Client: The target is the putative histone acetyltransferase HPA2 and related acetyltransferase from Magnetospirillum.

Target sequence: MTEVIEKLKGKPSPEDISVEIATSHDQMQMIVAVRALVFLGQPGWTYEHTFDENDHCATHILAKVGGEPAGTVRIRWFCEFARIERIAIRDEFRSLALLNKIATTALRLCRRKGYDKVGGLAYPGLIRFWSRHGAEPVGEQVDSIYGPVIPILGEPRHWDDIVPMTLSEAGDPNFERTALAWEGAGV

Starting minibinder: SEETEEEMEEQMEFLRDFLERNPEDTPKTRRAKELLELFELAKNTGEVSPEDVISEAILRWANGYPV

A model of the two together, with the target as the first chain:
């Protein structure tokens, strides 16, 4: 008990957190490694629970601490909503700063792509965490092979600072010209 | 603070529910019991900060534990 208490006290947050969208084979390799360390290392989890053949159709976010792969999340894109899933953080890099940075990056990407509904399955102990990020329960708790989960959904009304992602923001080198033309067109 | 106490009680409730549903002695239930003991210490003795135990609980849930 005393040793556990000392580990809880005063743990410094990592100062060198970077978060990036995975676009290369090497980034995906790092993501697979992080996910395997966090999920496959748990009793009762199988390969198919961790790797379900949905990675090729998804966007992956890679978080690093001091250049070391530290965390990841997967976003799947549906017609009416985006689904955030597979959050994994390596034990040696666990911090709320890292978790929050992963979550906010995923949510901002969903908003920039024009999604006004973002959802997922949350463990009960994360319900208040996700509520602070604008997502609320929309169904009852169900038992799963991963443990108890609750379906949650975020609505735009909780996100006051909405900056829509336009085609100009999504890689148009003339972003300012496109934004001005859009205002003039009355869209 | 009132919000901190509310969050602490919510976490303790989730842990008690998990342990009730999983009565066997496993690494997961031992970790859940450890965390519940830490919340009791934070609540009753001040040996640990409630915020620190809440943060640990959130991070354990994020990695798929205590489940």
């Amino acid at each position: 008990m005393t040793e556990v208490i000392e580990k809880l006290k005063g743990k410094p947050s990592p100062e060198d957190i970077s978060v990036e969208i995975a676009t290369s084979h090497d980034q995906m390799q790092m993501i697979v490694a992080v996910r395997a360390l966090v999920f496959l290392g748990q009793p009762g989890w199988t390969y198919e629970h961790t790797f379900d053949e949905n990675d090729h159709c998804a966007t992956h976010i890679l978080a690093k601490v001091g250049g070391e792969p530290a965390g990841t999340v997967r976003i799947r894109w549906f017609c009416e909503f985006a689904r955030i899933e597979r959050i994994a953080i390596r034990d040696e890099f666990r911090s709320l700063a890292l978790l929050n940075k992963i979550a906010t990056t995923a949510l901002r990407l969903c908003r920039r792509k024009g999604y006004d509904k973002v959802g997922g399955l949350a463990y009960p102990g994360l319900i208040r965490f996700w509520s602070r990020h604008g997502a609320e329960p929309v169904g009852e708790q169900v038992d799963s092979i991963y443990g108890p989960v609750i379906p949650i959904l975020g609505e735009p009304r909780h996100w006051d600072d909405i900056v829509p992602m336009t085609l100009s923001e999504a890689g148009d080198p003339n972003f300012e010209r496109t934004a001005l033309a859009w205002e003039g067109a009355g869209v | 603070s009132e919000e901190t106490e509310e969050e602490m009680e919510e976490q303790m409730e989730f842990l008690r529910d998990f342990l009730e549903r999983n009565p066997e002695d496993t690494p997961k239930t031992r970790r859940a019991k450890e965390l519940l003991e830490l919340f009791e210490l934070a609540k009753n003795t001040g040996e640990v900060s409630p915020e620190d135990v809440i943060s640990e609980a959130i991070l354990r849930w994020a990695n798929g534990y205590p489940v």

Consultant: All the structures and outcomes we discuss are computed by a structural model, and remain unverified by measurement.

Client: The first design mutates the binder from E to D at position 5 and G to L at position 64. True or false: it binds about as well as the starting baseline?

Consultant: False; it is predicted to bind far worse. In the baseline, binder E5 in helix 1 has no steady target contact, and loop residue G64 only grazes target Q42 and Y123. The mutant has no reliable pose, so contacts cannot tell us which mutation is responsible. Neither is kept.

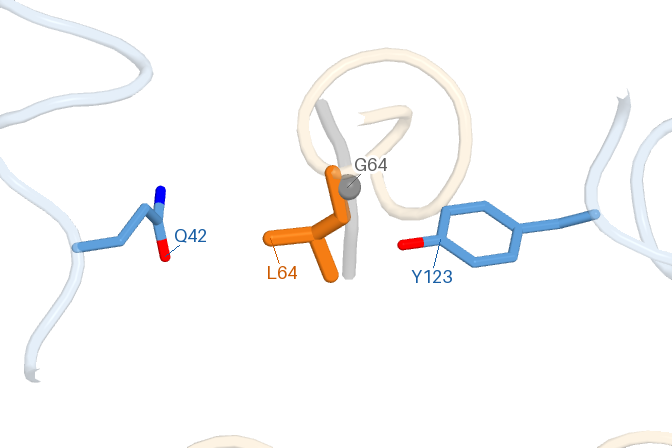
G to L at binder position 64, with the old side chain gray, the new one orange, and target Q42 and Y123 blue. These views use one predicted model apiece and draw its polar contacts as dashes; the description keeps to bonds found in a majority of the models.

Client: What's the verdict on E to Y at position 37 with L to W at position 41?

Consultant: Unfavourable, with far weaker predicted binding. Both original helix 2 residues rest against target M1, and the mutant cannot be placed confidently. Two large aromatics may crowd that surface, but their effects cannot be separated. The baseline stands.

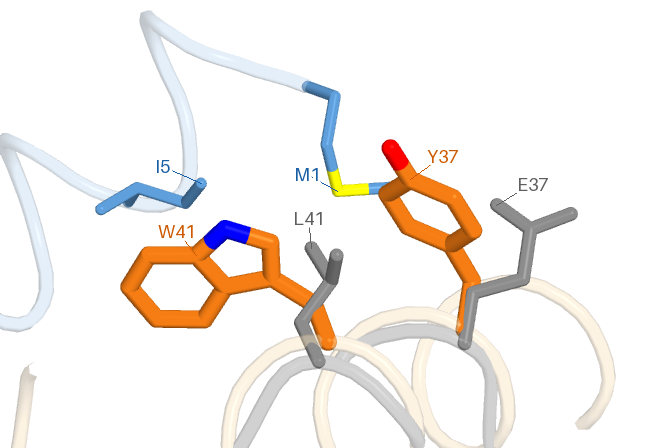
E to Y at position 37 and L to W at position 41, laid onto the earlier pose, with target M1 and I5.

Client: Suppose R to F at position 60 is introduced. What happens to binding?

Consultant: It likely improves greatly, and this becomes the baseline. Binder R60, in helix 3, sits close to target R94, positive beside positive. F60 makes no steady target contact, so relief of that repulsion is a plausible contributor. Contacts also shift elsewhere: binder E34, E37 and V48 now meet target K7, V4 and L8 respectively, while some contact with target M1 and L96 is lost.

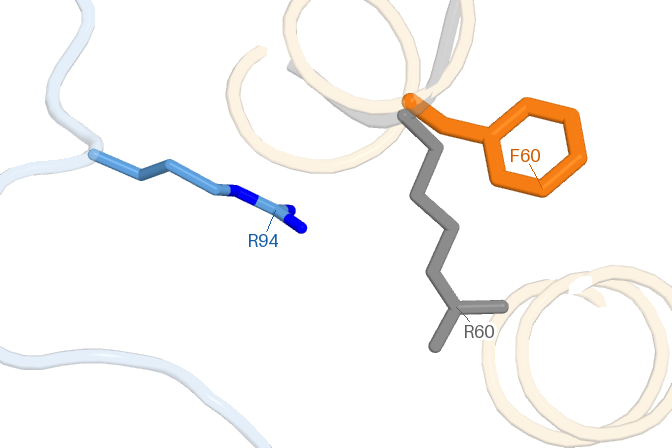
R to F at position 60, with target R94.

Client: Does L to K at position 59 make this a weaker binder?

Consultant: Yes, weaker in the prediction, so L59 stays. From helix 3, this leucine lies against target R94, S95 and L99. Lysine still reaches R94 and S95 but loses L99. The likely cost is giving up a hydrophobic contact while bringing positive charge near an arginine.

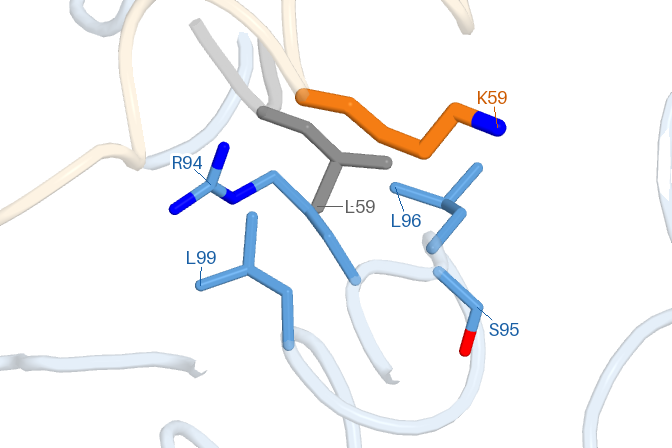
L to K at position 59, with target R94, S95, L96 and L99.

Client: Suppose someone swaps F to V at position 60. Is that an upgrade?

Consultant: No, a predicted downgrade, and F60 is retained. Valine only brushes target R94, and phenylalanine has no steady contact, so the contacts don't explain it. Both are uncharged, which suggests that charge is only part of the story here. Valine's branched side chain may suit the helix less well.

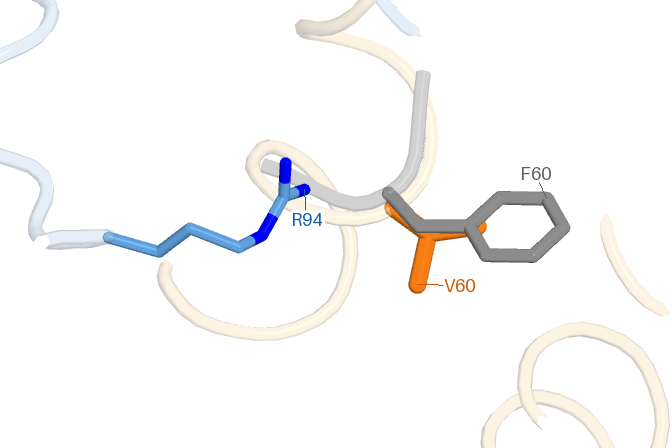
F to V at position 60, with target R94.

Client: True or false: N to S at position 63 with G to L at position 64 binds about as well as the baseline?

Consultant: False; it is predicted to bind better, and both mutations enter the baseline. At the end of helix 3, binder S63 keeps asparagine's hydrogen bond to the target I89 backbone, but gives up packing against V38 and I89 and a bond to Q42. Binder L64 settles against target Y123, which glycine only skims. Binder P66 also gains target T50, and E34 forms a salt bridge with target K7.

This pair alone cannot assign the credit. It does show that L64, also present in the first design, can be accommodated in this setting.

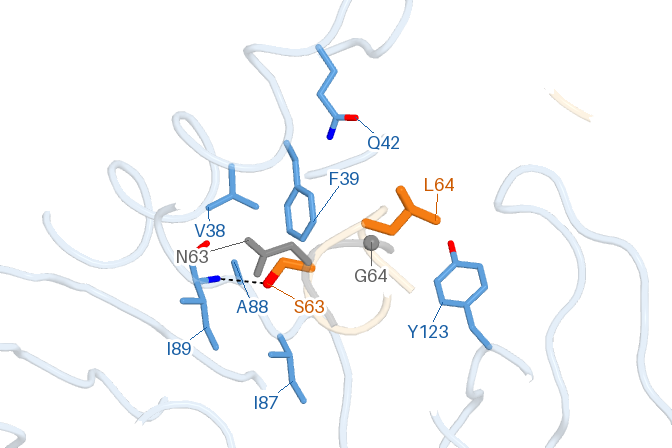
N to S at position 63 and G to L at position 64, with target V38, F39, Q42, I87, A88, I89 and Y123.

Client: What's the verdict on E to I at position 47?

Consultant: Neutral; predicted binding is about unchanged, and E47 stays. This binder loop residue is only just within reach of target M1 and I5, and isoleucine merely grazes I5. Its hydrophobic surface probably gets too little burial to help.

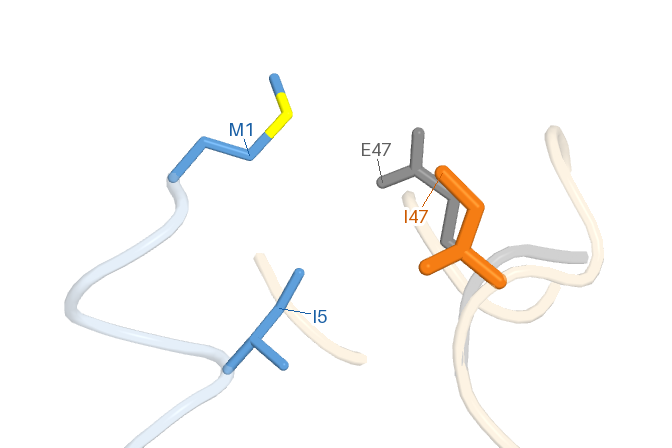
E to I at position 47, with target M1 and I5.

Client: What would happen to binding with S to Y at position 63?

Consultant: It would probably weaken, so the baseline keeps S63. Tyrosine trades the hydrogen bond to the target I89 backbone for packing against target V38, F39, I89 and R94. Meanwhile binder V67 loses target L121 and V149. The large ring may fit at the expense of the binder's tail.

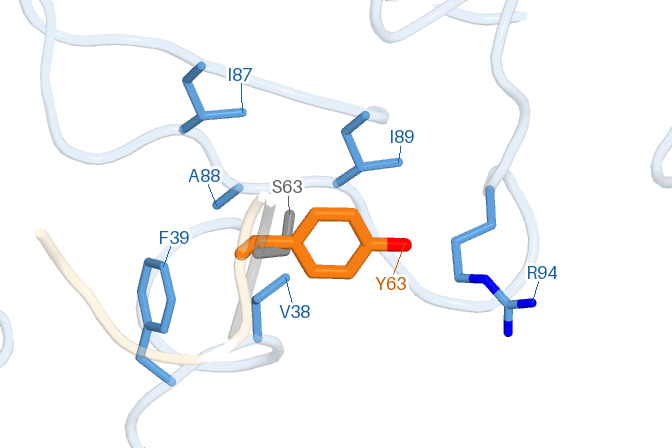
S to Y at position 63, with target V38, F39, I87, A88, I89 and R94.

Client: Does E to D at position 10 weaken binding?

Consultant: No, predicted binding is much the same. Either acid on helix 1 forms a salt bridge with target R128, whose long, flexible side chain can presumably accommodate the shorter partner. E10 remains.

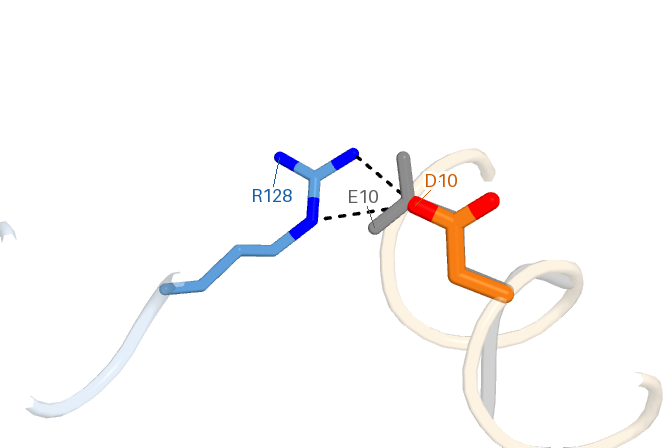
E to D at position 10, with target R128.

Client: Would swapping P to M at position 66 be an upgrade?

Consultant: No, the model makes it a downgrade, and P66 stays. In the binder's tail, proline nestles among target F39, W45, H49, T50, R86 and Y146, with a backbone hydrogen bond to R86. Methionine still bonds to R86 but lies against target I87, L126 and W130 instead. The tail rearranges: binder Y65 gains contacts, while V67 loses its backbone bond to target R86 and S63 its bond to target I89. Proline's compact, rigid ring probably helps hold the tail in place.

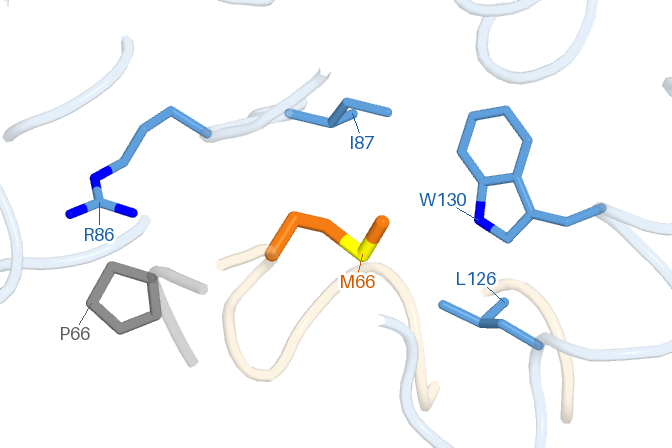
P to M at position 66, with the old binder laid onto the new pose, and target R86, I87, L126 and W130.

Client: True or false: F to Y at position 14 binds about as well as the baseline?

Consultant: True, about equally in the prediction. Both rings on helix 1 cover target P124 and G125, and the added hydroxyl finds no evident partner. F14 is kept.

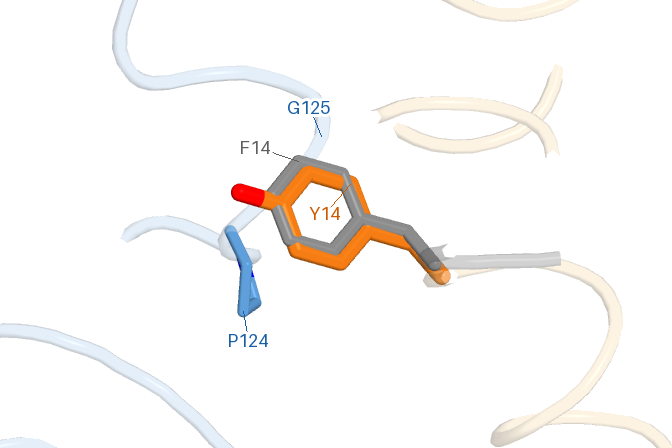
F to Y at position 14, with target P124 and G125.

Client: And the verdict on P to S at position 27?

Consultant: Neutral, with no real change in modelled binding. Neither residue at this helix 2 position is in steady contact with the target. P27 remains.

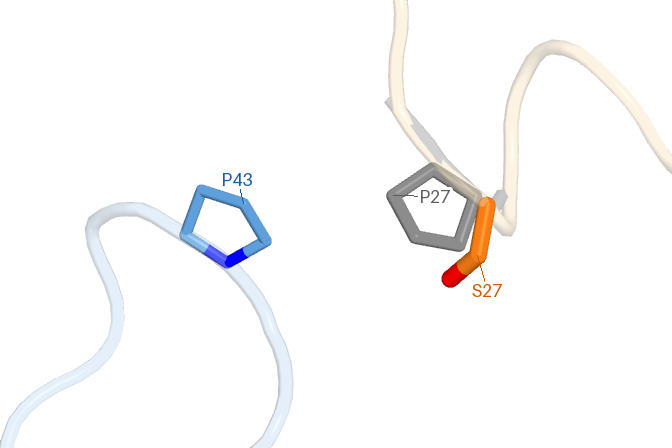
P to S at position 27, with target P43.

Client: Suppose A to I at position 62 and S to T at position 63 go in together. What happens?

Consultant: Probably little change in binding, and neither is carried forward. In helix 3, binder A62 touches target L99, while isoleucine also reaches I87, L126 and W130. Threonine replaces serine's hydrogen bond with packing against target V38, A88 and I89. There appears to be room here, but filling it brings no net gain.

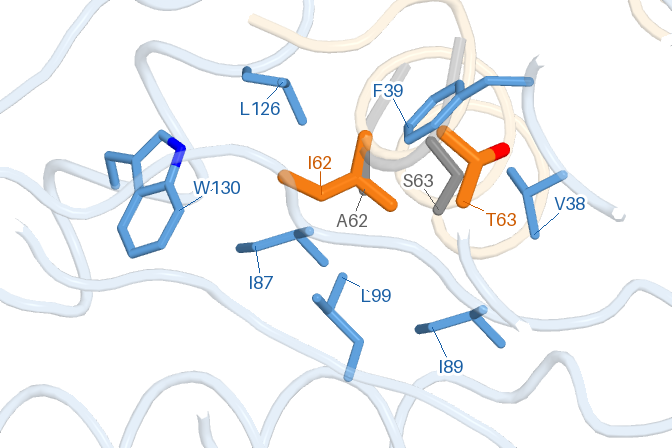
A to I at position 62 and S to T at position 63, with target V38, F39, I87, I89, L99, L126 and W130.

Client: Does E to D at position 10 with S to N at position 63 make a weaker binder?

Consultant: No, expected binding is about unchanged, as is the baseline. Binder D10 keeps the salt bridge to target R128. N63 keeps the bond to the target I89 backbone and adds packing against V38 and I89. Since D10 is neutral alone, restoring asparagine seems to cost little, which points to L64 as the likelier source of the earlier paired gain.

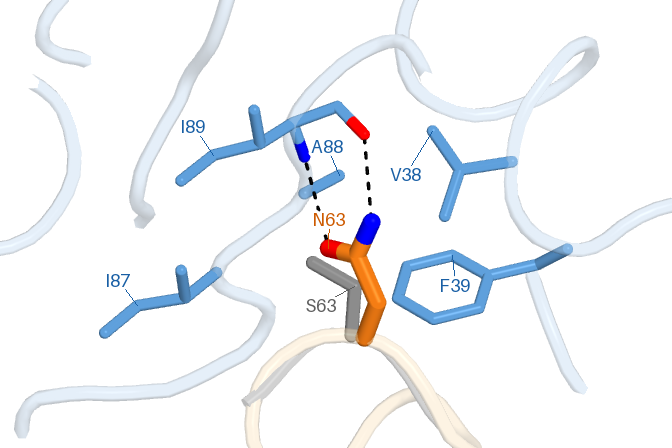
S to N at position 63, with target V38, F39, I87, A88 and I89.

Client: Is E to D at position 3 an upgrade?

Consultant: No, more of a wash in the prediction. Near the start of helix 1, neither acid holds a steady target contact, and the charge is the same. E3 stays.

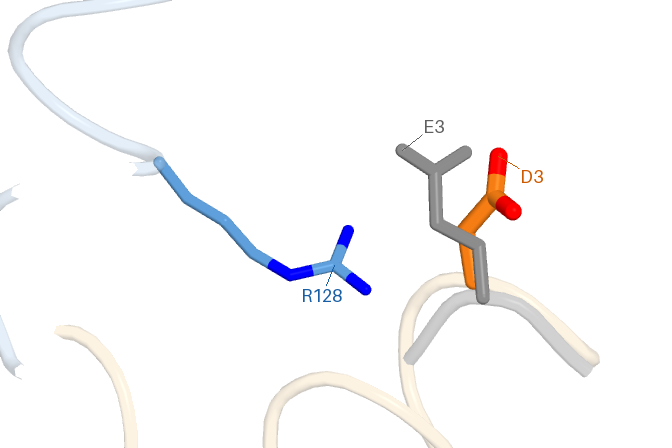
E to D at position 3, with target R128.

Client: True or false: E to Q at position 7 with P to M at position 66 binds about as well as the baseline?

Consultant: False; it is predicted to bind worse, and both are dropped. On helix 1, binder Q7 still leans on target R128 but lacks glutamate's salt bridge to R132. M66 retains only packing against target R86, and binder S63 and V67 again lose their hydrogen bonds. M66 is unfavourable alone, so the cost of Q7 is unclear.

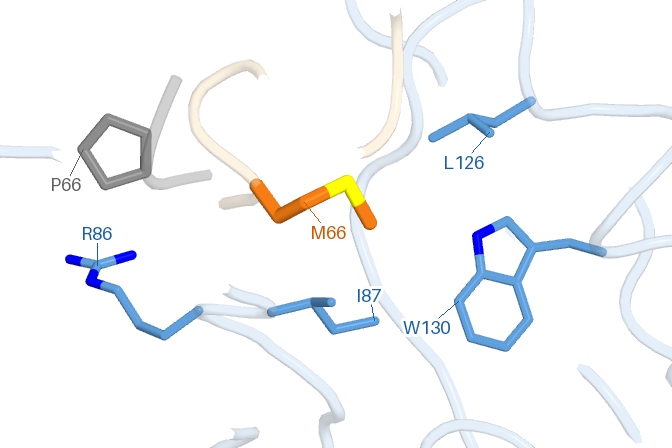
P to M at position 66, with the old binder laid onto the new pose, and target R86, I87, L126 and W130.

Client: What's the verdict on S to T at position 63 alone?

Consultant: Neutral; predicted binding hardly moves, and S63 stays. Threonine sits against target A88 and I89 without serine's hydrogen bond. That bond therefore seems dispensable, making bulk the better explanation for tyrosine's result.

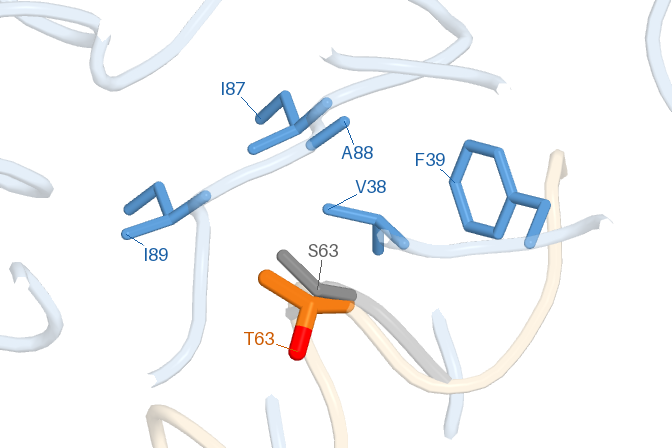
S to T at position 63, with target V38, F39, I87, A88 and I89.

Client: Which design is best overall?

Consultant: The one with R to F at position 60, N to S at position 63 and G to L at position 64. It has a confidently modelled interface and is predicted to bind far better than the start.

Final sequence: SEETEEEMEEQMEFLRDFLERNPEDTPKTRRAKELLELFELAKNTGEVSPEDVISEAILFWASLYPV

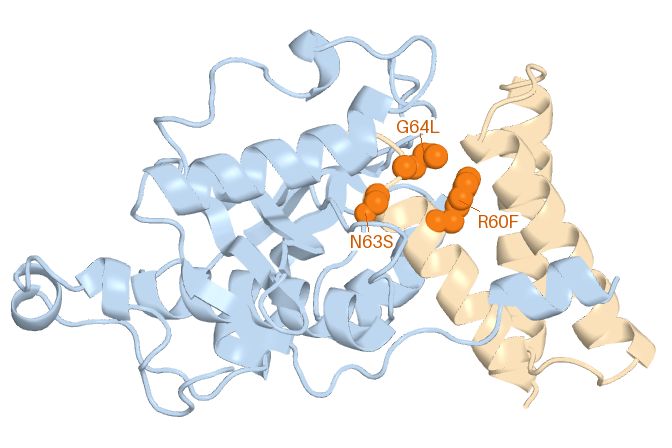
The whole final complex, with the target pale blue, the binder pale orange, and side chains that differ from the start as orange spheres.

Client: What does this target want from a binder?

Consultant: The predictions favor acids on binder helix 1, at positions 6, 7 and 10, facing target R128 and R132, with F or Y at 14 over target P124 and G125. Binder L38, L41 and V48 supply hydrophobic cover for the target's N-terminus, and E56 pairs with target R94. Helix 3 prefers leucine to lysine at 59, phenylalanine to arginine or valine at 60, and a modest polar residue, S, T or N, at 63. Binder W61 and L64 meet target Y123, and the tail favors proline at 66, with V67 bonding to the target R86 backbone. Several of these roles rest on modelled contacts alone.

The predictions argue against adding positive charge near target R94, a bulky ring at 63, methionine at 66, and large aromatics at 37 and 41 together.